# Recognition of FliW by a minibinder

The target is the flagellar assembly protein FliW from Bacillus.

Target sequence: MMKLVTKYHGKIEIEQSEVIHFPKGIPAFEEEQEFILLQLTDEKIYYILQSVKTPDLGFVVTDPFLFFKDYDFQLDESTVKALDLKSPTDVKILTIVSVRDPFSNSTANLQAPIVINANKNRAKQVVLNVENYHTKHRLFNEIPVGSEG

Starting binder sequence: SDPWRFTPEFMEKANLELFKQKFSEKYGLPPLTADEVAEEIRRRGEDRMLELFEDMLKNGNAGFDALMDALQ

This is the structural model for those sequences.
Amino acid sequence: MMKLVTKYHGKIEIEQSEVIHFPKGIPAFEEEQEFILLQLTDEKIYYILQSVKTPDLGFVVTDPFLFFKDYDFQLDESTVKALDLKSPTDVKILTIVSVRDPFSNSTANLQAPIVINANKNRAKQVVLNVENYHTKHRLFNEIPVGSEG
Amino acid sequence: SDPWRFTPEFMEKANLELFKQKFSEKYGLPPLTADEVAEEIRRRGEDRMLELFEDMLKNGNAGFDALMDALQ
Repeated sequence: MMKLVTKYHGKIEIEQSEVIHFPKGIPAFEEEQEFILLQLTDEKIYYILQSVKTPDLGFVVTDPFLFFKDYDFQLDESTVKALDLKSPTDVKILTIVSVRDPFSNSTANLQAPIVINANKNRAKQVVLNVENYHTKHRLFNEIPVGSEG
Repeated sequence: SDPWRFTPEFMEKANLELFKQKFSEKYGLPPLTADEVAEEIRRRGEDRMLELFEDMLKNGNAGFDALMDALQ
């Protein structure tokens, strides 16, 4: 058991085995190499990817496949090797949400998903080279996701 | 080997296969089909887990985290 101070969840206790390791950190936060995934809502749709070391540092994340029915990408071999992935079924995919006021204006970063090896708790934020994926896609939109306009 | 392509349909299938794998491992069973998992859950009297499993089958990834929690 380790004790953690967090901005949004207060003081919590976690198991060391729950820590997700980012060997190269997250872009712009390369020194942050340890995160924990904390549930933000009871429905398990939104989470905080919380820095273990920095209480004020957390990213709101969600499962993009719940919101974007056309989301479709392939991981390159370098990411598979870097995360020591053995099977695609071990992969968890999350995207960072840019929270807006009102929340209905919030967006997800489909260009750079966070890819997690759920068996080894190793992760990397991967930048996709897909023309239609950008850093801000609206989560709450009747019209299918797209920047083709 | 397998292409590393991720789609909504793949994630639904992957979550189902992961649950079936963890279920079989927990109970020391050979690999089971989805119908066989449902019948084994029913036989064990785990009505909440069965409800969650059936919801996962009908609605894709809905309830997957709750189902994995119930498996603990």

All structures and effects on binding described here are computed predictions, and none has been measured in a laboratory.

## The N-terminal loop, the strand and the contacting helices

The first design introduces p.Trp4Phe and p.Thr7Ser into the starting binder, which serves as the working design. Binder Trp4 lies against target Val80, Leu85, Ser87 and Pro88 and shares a backbone hydrogen bond with target Leu75, while binder Thr7 meets target Asp72. Our model suggests that the pair hinders recognition of the target. The variant cannot be placed reliably and is dropped. A smaller ring may underfill the Trp4 site, though either mutation could be responsible.

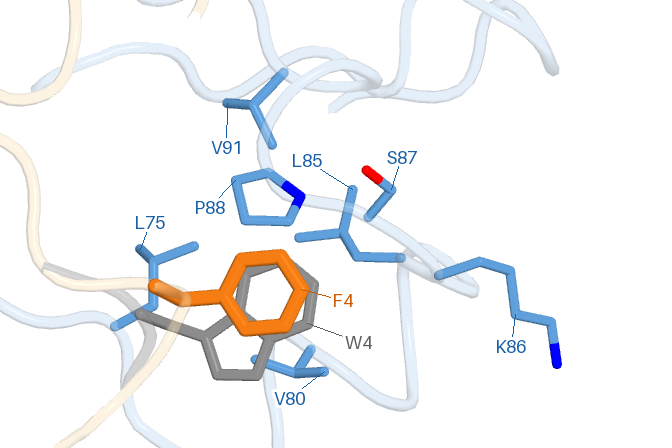
Close-up of p.Trp4Phe near target Leu75, Val80, Leu85 and Pro88, with the old side chain gray, the new one orange and target residues blue. Each close-up shows one of several predicted models, with close polar atoms joined by dashes; the text goes by what most predictions agree on, which may be fewer bonds.

In the binder's first helix, p.Phe10Leu and p.Met11Ser replace side chains that rest on target Pro88 and Phe65, respectively. Predicted binding goes down, and neither is kept. No dependable pose emerges, perhaps because both mutations take nonpolar surface away from hydrophobic partners.

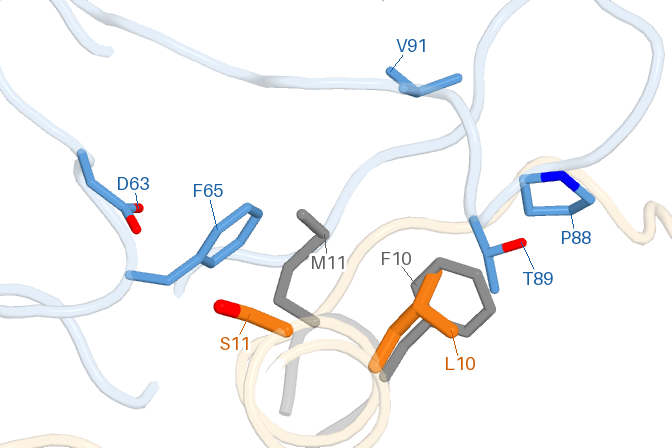
Mutations p.Phe10Leu and p.Met11Ser with target Phe65, Pro88 and Val91.

The next design pairs p.Trp4Met, at the ring contacting target Val80 and Leu85, with p.Thr7Asp, beside target Asp72. It is predicted to be affinity-reducing and is set aside, its contacts unresolved. Methionine probably cannot reproduce the broad face of an indole, and the new aspartate could repel target Asp72.

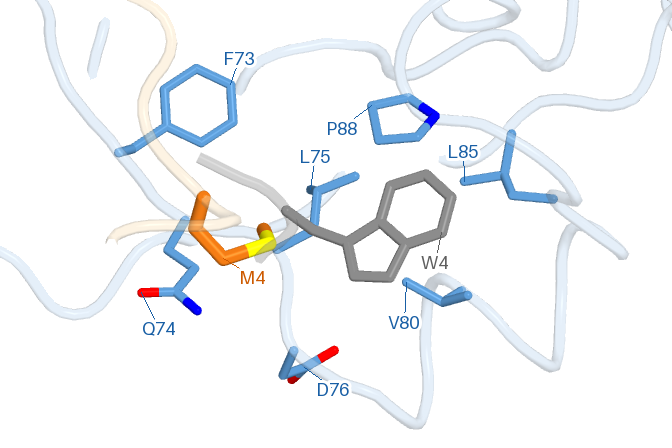
Mutation p.Trp4Met, laid onto the working design's pose, with target Leu75, Val80, Leu85 and Pro88.

Mutation p.Pro8Asn replaces a proline touching target Phe65 and Lys69, while p.Asp65Tyr removes a fourth-helix aspartate that meets target Lys44 and hydrogen-bonds to target Tyr47. Our model suggests that this design hinders recognition, so it is not retained. Its placement is uncertain. Asparagine may be too polar for the aromatic neighbor, and tyrosine gives up a negative charge near a lysine.

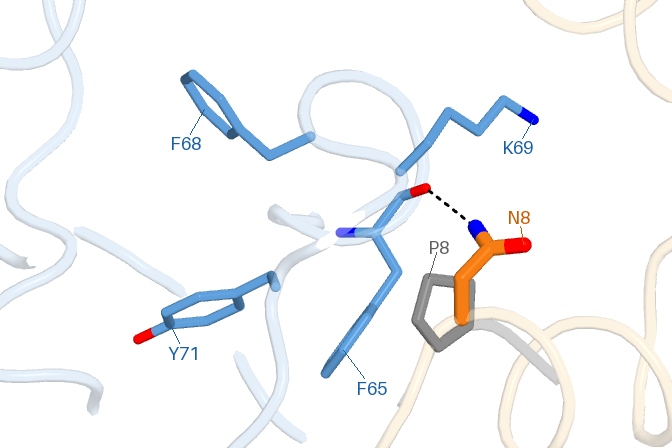
Mutation p.Pro8Asn with target Phe65, Phe68, Lys69 and Tyr71.

Binder Arg5 forms a salt bridge with target Asp72, and binder Phe10 covers target Pro88. With p.Arg5Val and p.Phe10Trp, computed binding goes down, and the working design stands. The model finds no convincing arrangement. Valine cannot form the ion pair, and tryptophan may be too bulky for its site.

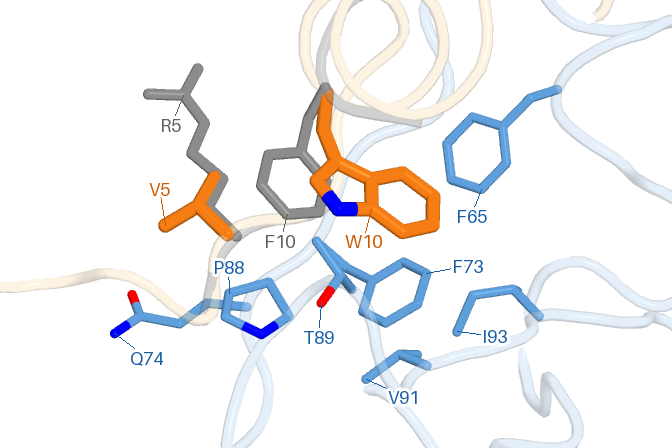
Mutations p.Arg5Val and p.Phe10Trp with target Phe73, Gln74, Pro88 and Val91.

Another design combines p.Phe6Gly and p.Ala66Arg. Binder Phe6 pairs its backbone with target Phe73 and nestles among target Phe73, Leu75, Pro88 and Val91, whereas binder Ala66 only grazes target Lys44. The combination is predicted to be strongly affinity-reducing and is discarded. With no trustworthy pose, the reasons are conjecture: glycine would vacate a hydrophobic site and loosen the strand, and arginine would bring like charges together.

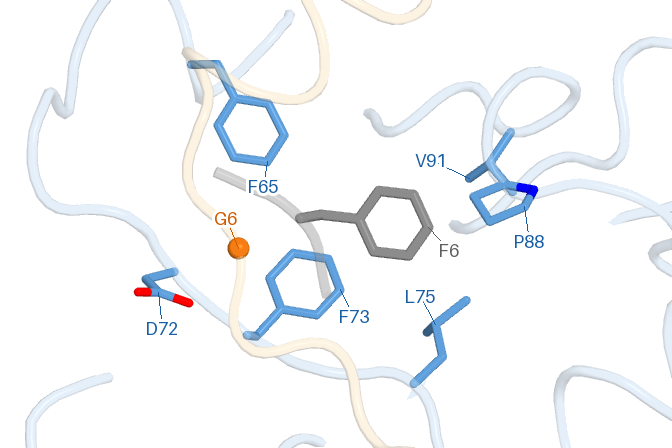
Mutation p.Phe6Gly, laid onto the working design's pose, with target Phe73, Leu75, Pro88 and Val91.

Mutation p.Met11Ser, at the contact with target Phe65, now accompanies p.Leu18Gln, at a position with no consistent target partner. Our model suggests that they hinder recognition, and both are dropped. The bound geometry is unclear. Two setbacks involving serine hint that binder Met11 supplies useful hydrophobic contact, although neither isolates it.

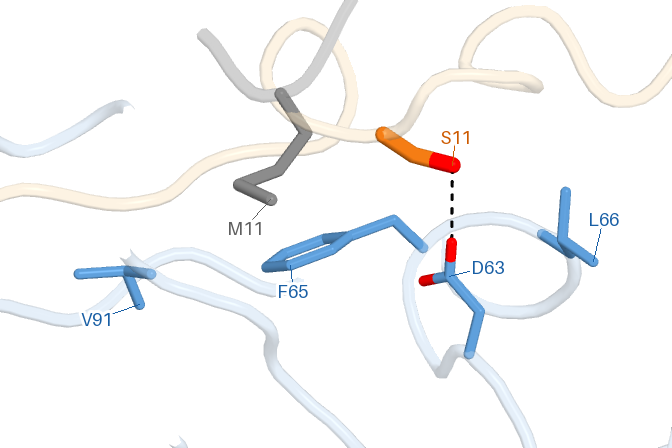
Mutation p.Met11Ser with target Asp63, Phe65, Leu66 and Val91.

The following design carries p.Ser1Asn and p.Phe6Met. Binder Ser1 has no regular partner, while binder Phe6 sits among target Phe73, Leu75, Pro88 and Val91. Predicted binding goes up sharply, and both mutations enter the working design.

Binder Asn1 remains free of lasting contacts. Binder Met6 keeps the backbone bond, still touches target Phe73 and Leu75, and reaches target Ile93 in place of Pro88 and Val91. Binder Trp4 meanwhile gains contacts with target Lys86 and Val91 and a backbone hydrogen bond to target Gln74. Flexible methionine plausibly fits where a rigid ring cannot, letting the tryptophan settle closer. It is the likelier cause, though it is not tested alone.

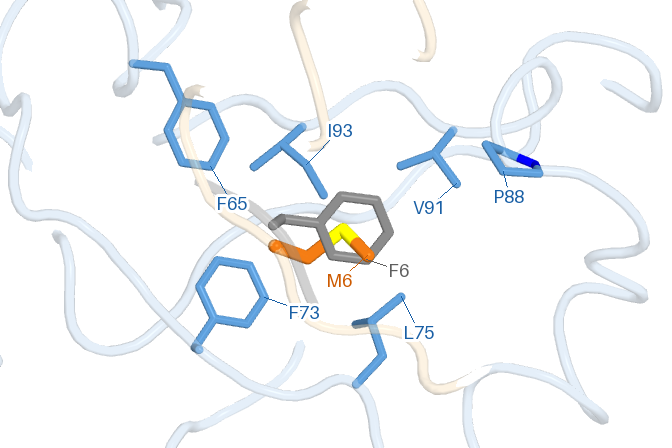
Mutation p.Phe6Met with target Phe73, Leu75, Val91 and Ile93.

## The strand–helix junction and the periphery

Mutations p.Thr7Ser and p.Ala66Met alter the binder's contact with target Asp72 and its glancing approach to target Lys44. The prediction marks them as strongly affinity-reducing, and the design is rejected. No pose is well supported. Serine retains threonine's hydroxyl but lacks the methyl branch, which may aid packing and favor an extended backbone.

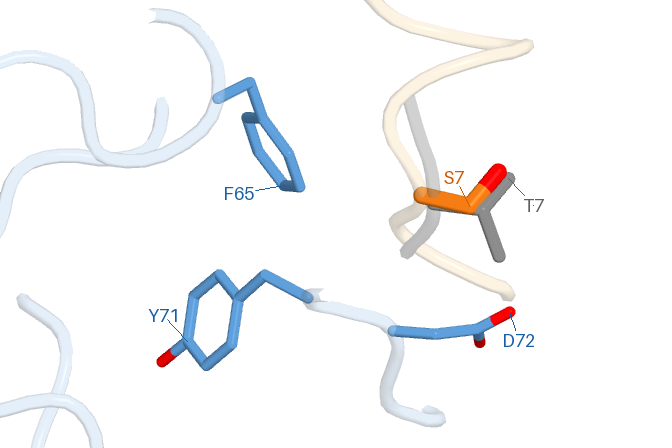
Mutation p.Thr7Ser with target Phe65, Tyr71 and Asp72.

Next, p.Ala66Met, near target Lys44, is paired with p.Pro8Phe, where proline touches target Phe65 and Lys69. Our model suggests that this pair enhances recognition, and both join the working design. Binder Phe8 keeps the proline's partners, and binder Met66 lies along target Glu43 and Lys44. The ring probably offers more surface to the target's phenylalanine and lysine, while methionine can cover the hydrocarbon stems of charged side chains. The credit cannot be divided, but Met66 appears tolerable, which points to p.Thr7Ser in the preceding loss.

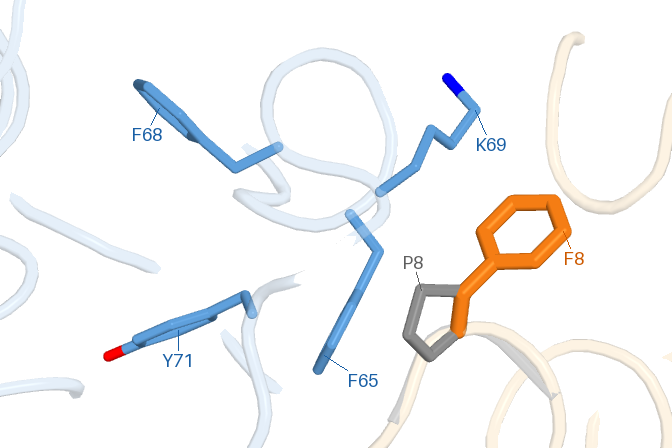
Mutation p.Pro8Phe with target Phe65, Phe68, Lys69 and Tyr71.

On this background, p.Thr7Ser, beside target Asp72, is combined with p.Met56Phe, at a third-helix position that does not steadily engage FliW. Modelled binding goes down steeply, and neither is adopted. Binder Ser7 only brushes target Phe65, Tyr71 and Asp72, binder Phe56 finds no partner, and binder Phe10 loses its contact with target Val91. The threonine methyl may therefore help seat the adjoining helix, although an indirect effect of Phe56 is possible.

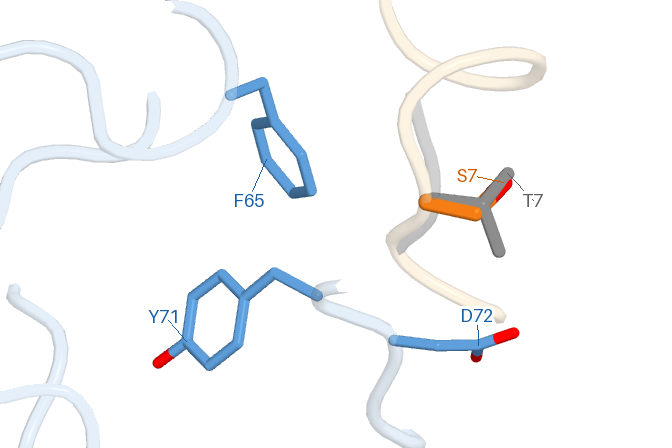
Target Phe65, Tyr71 and Asp72 around p.Thr7Ser.

A further design joins p.Pro3Lys, at a loop residue without stable target contact, to p.Thr7Ser, next to target Asp72. It is computed to be strongly affinity-reducing and is abandoned. Its docking is unresolved, but removing the proline could add loop flexibility to the suspected cost of serine.

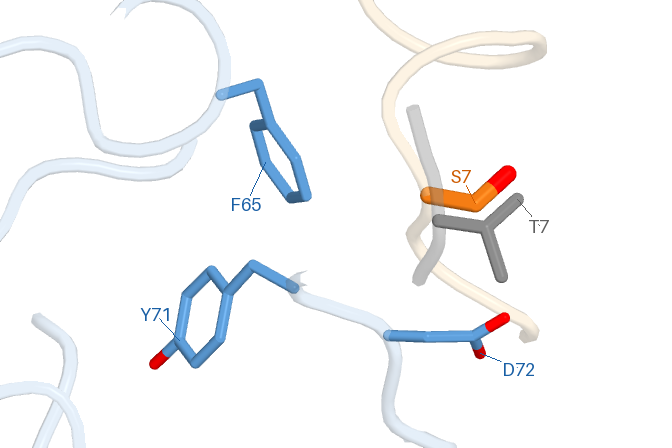
The site of p.Thr7Ser, showing target Phe65, Tyr71 and Asp72.

Mutation p.Arg48Glu reverses a third-helix charge that has no regular target partner, and p.Thr7Ser again alters the contact with target Asp72. Our model suggests that together they greatly hinder recognition, leaving the working design unchanged. No reliable contacts can be read. The recurring serine is the simplest explanation, though the charge reversal could disturb the binder itself.

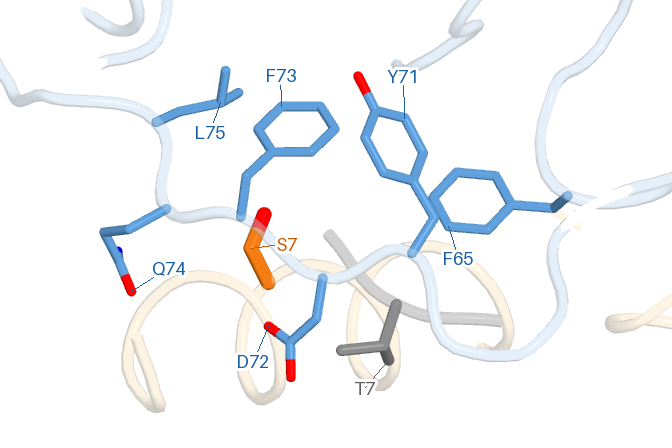
Mutation p.Thr7Ser, laid onto the working design's pose, with target Phe65, Tyr71, Asp72 and Phe73.

Binder Ala62 skims target Leu66 from a loop, while binder Thr7 rests against target Asp72. With p.Ala62Gly and p.Thr7Ser, expected binding goes down markedly, and the pair is not kept. The binder shifts on FliW, its Gly62 making no lasting contact and its Ser7 only faint ones with target Phe65, Tyr71 and Asp72. Each mutation deletes just a methyl group, suggesting that small packing details help position the binder.

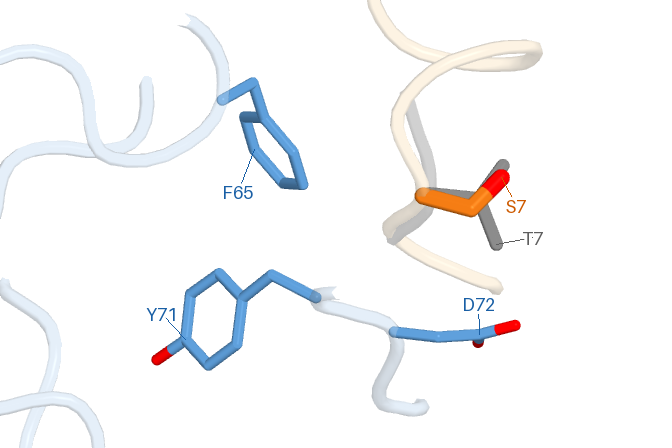
Mutation p.Thr7Ser beside target Phe65, Tyr71 and Asp72.

## The face of the first helix and its flanks

Mutation p.Pro3Ala changes the loop proline, which lacks a steady partner, and p.Leu18Phe changes a leucine that now touches target Thr89. The design is predicted to be strongly affinity-reducing and is dropped. The model cannot position it with confidence. A looser loop or an oversized ring could be responsible, but the contacts do not settle the matter.

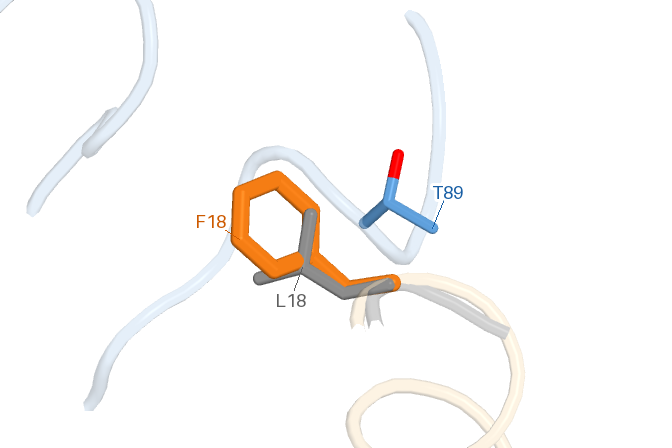
Mutation p.Leu18Phe, laid onto the working design's pose, with target Thr89.

Mutation p.Phe8Ile replaces the ring against target Phe65 and Lys69, and p.Asp69Gln neutralizes the binder aspartate salt-bridged to target Lys44. Our model suggests that they severely hinder recognition, so neither is carried forward. The complex is poorly defined. Loss of aromatic surface and loss of the ion pair are both plausible causes.

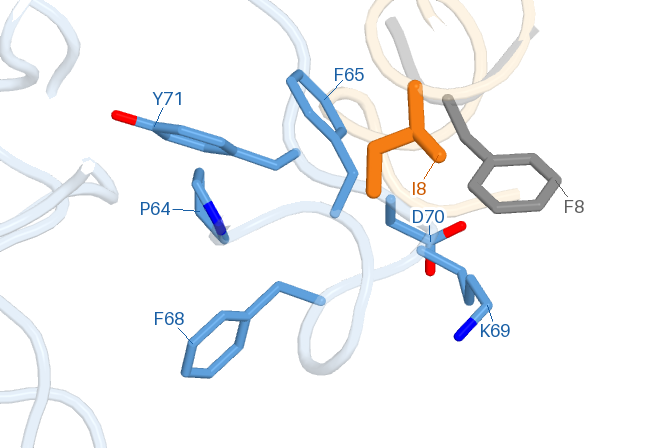
Mutation p.Phe8Ile, laid onto the working design's pose, with target Phe65, Phe68, Lys69 and Tyr71.

Binder Met11 lies against target Phe65 and Val91, while binder Pro3 has no persistent contact. With p.Met11Ile and p.Pro3Leu, predicted binding goes down sharply, and the working design is retained. No credible pose results. Branched isoleucine may fit the site and the helix less well than methionine, but every design lacking Pro3 also fares badly, so the cause remains open.

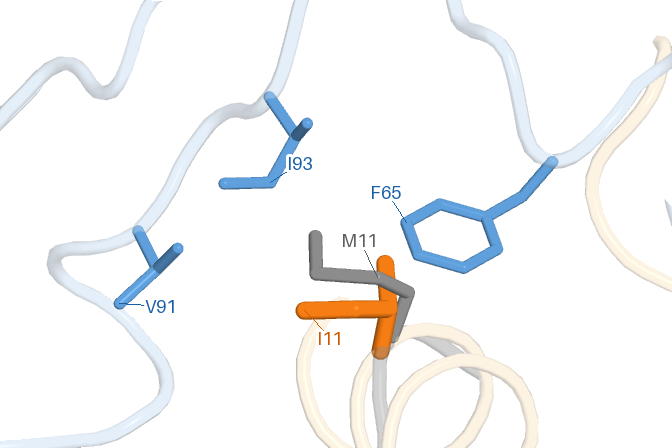
Mutation p.Met11Ile, laid onto the working design's pose, with target Phe65, Val91 and Ile93.

## The interface as a whole

The best design carries p.Ser1Asn, p.Phe6Met, p.Pro8Phe and p.Ala66Met. It is predicted to bind far better than the starting binder, through a confidently modelled interface.

Final binder sequence: NDPWRMTFEFMEKANLELFKQKFSEKYGLPPLTADEVAEEIRRRGEDRMLELFEDMLKNGNAGFDMLMDALQ

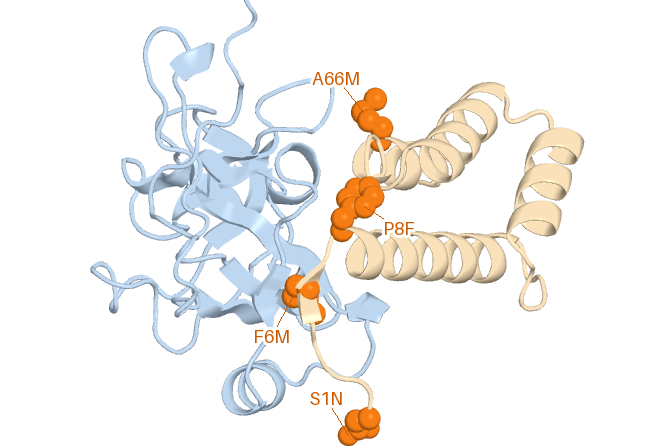
The final complex, with the target pale blue, the binder pale orange and side chains that differ from the start as orange spheres.

The predictions favor a binder whose backbone pairs with target Phe73 and Leu75 and whose side chains fill the neighboring hydrophobic surface. This calls for a broad tryptophan at binder position 4 and a flexible methionine at position 6 that reaches target Ile93. Beside target Asp72, they favor binder Arg5 for its charge and Thr7 for its branched shape.

Along the first helix, the preferred binder residues are nonpolar: Phe8 and Met11 against target Phe65, Phe10 against target Pro88 and Val91, and Leu18 against target Thr89. On the fourth helix, acidic binder Asp65 and Asp69 pair with target Lys92 and Lys44, respectively, while binder Met66 covers target Glu43 and Lys44.

The predictions weigh most consistently against serine at binder position 7. They also discourage shrinking Trp4, emptying position 6, replacing Pro3, reshaping the nonpolar face of the first helix and removing paired charges. Because every design changes two residues, each of these single-position preferences remains an inference.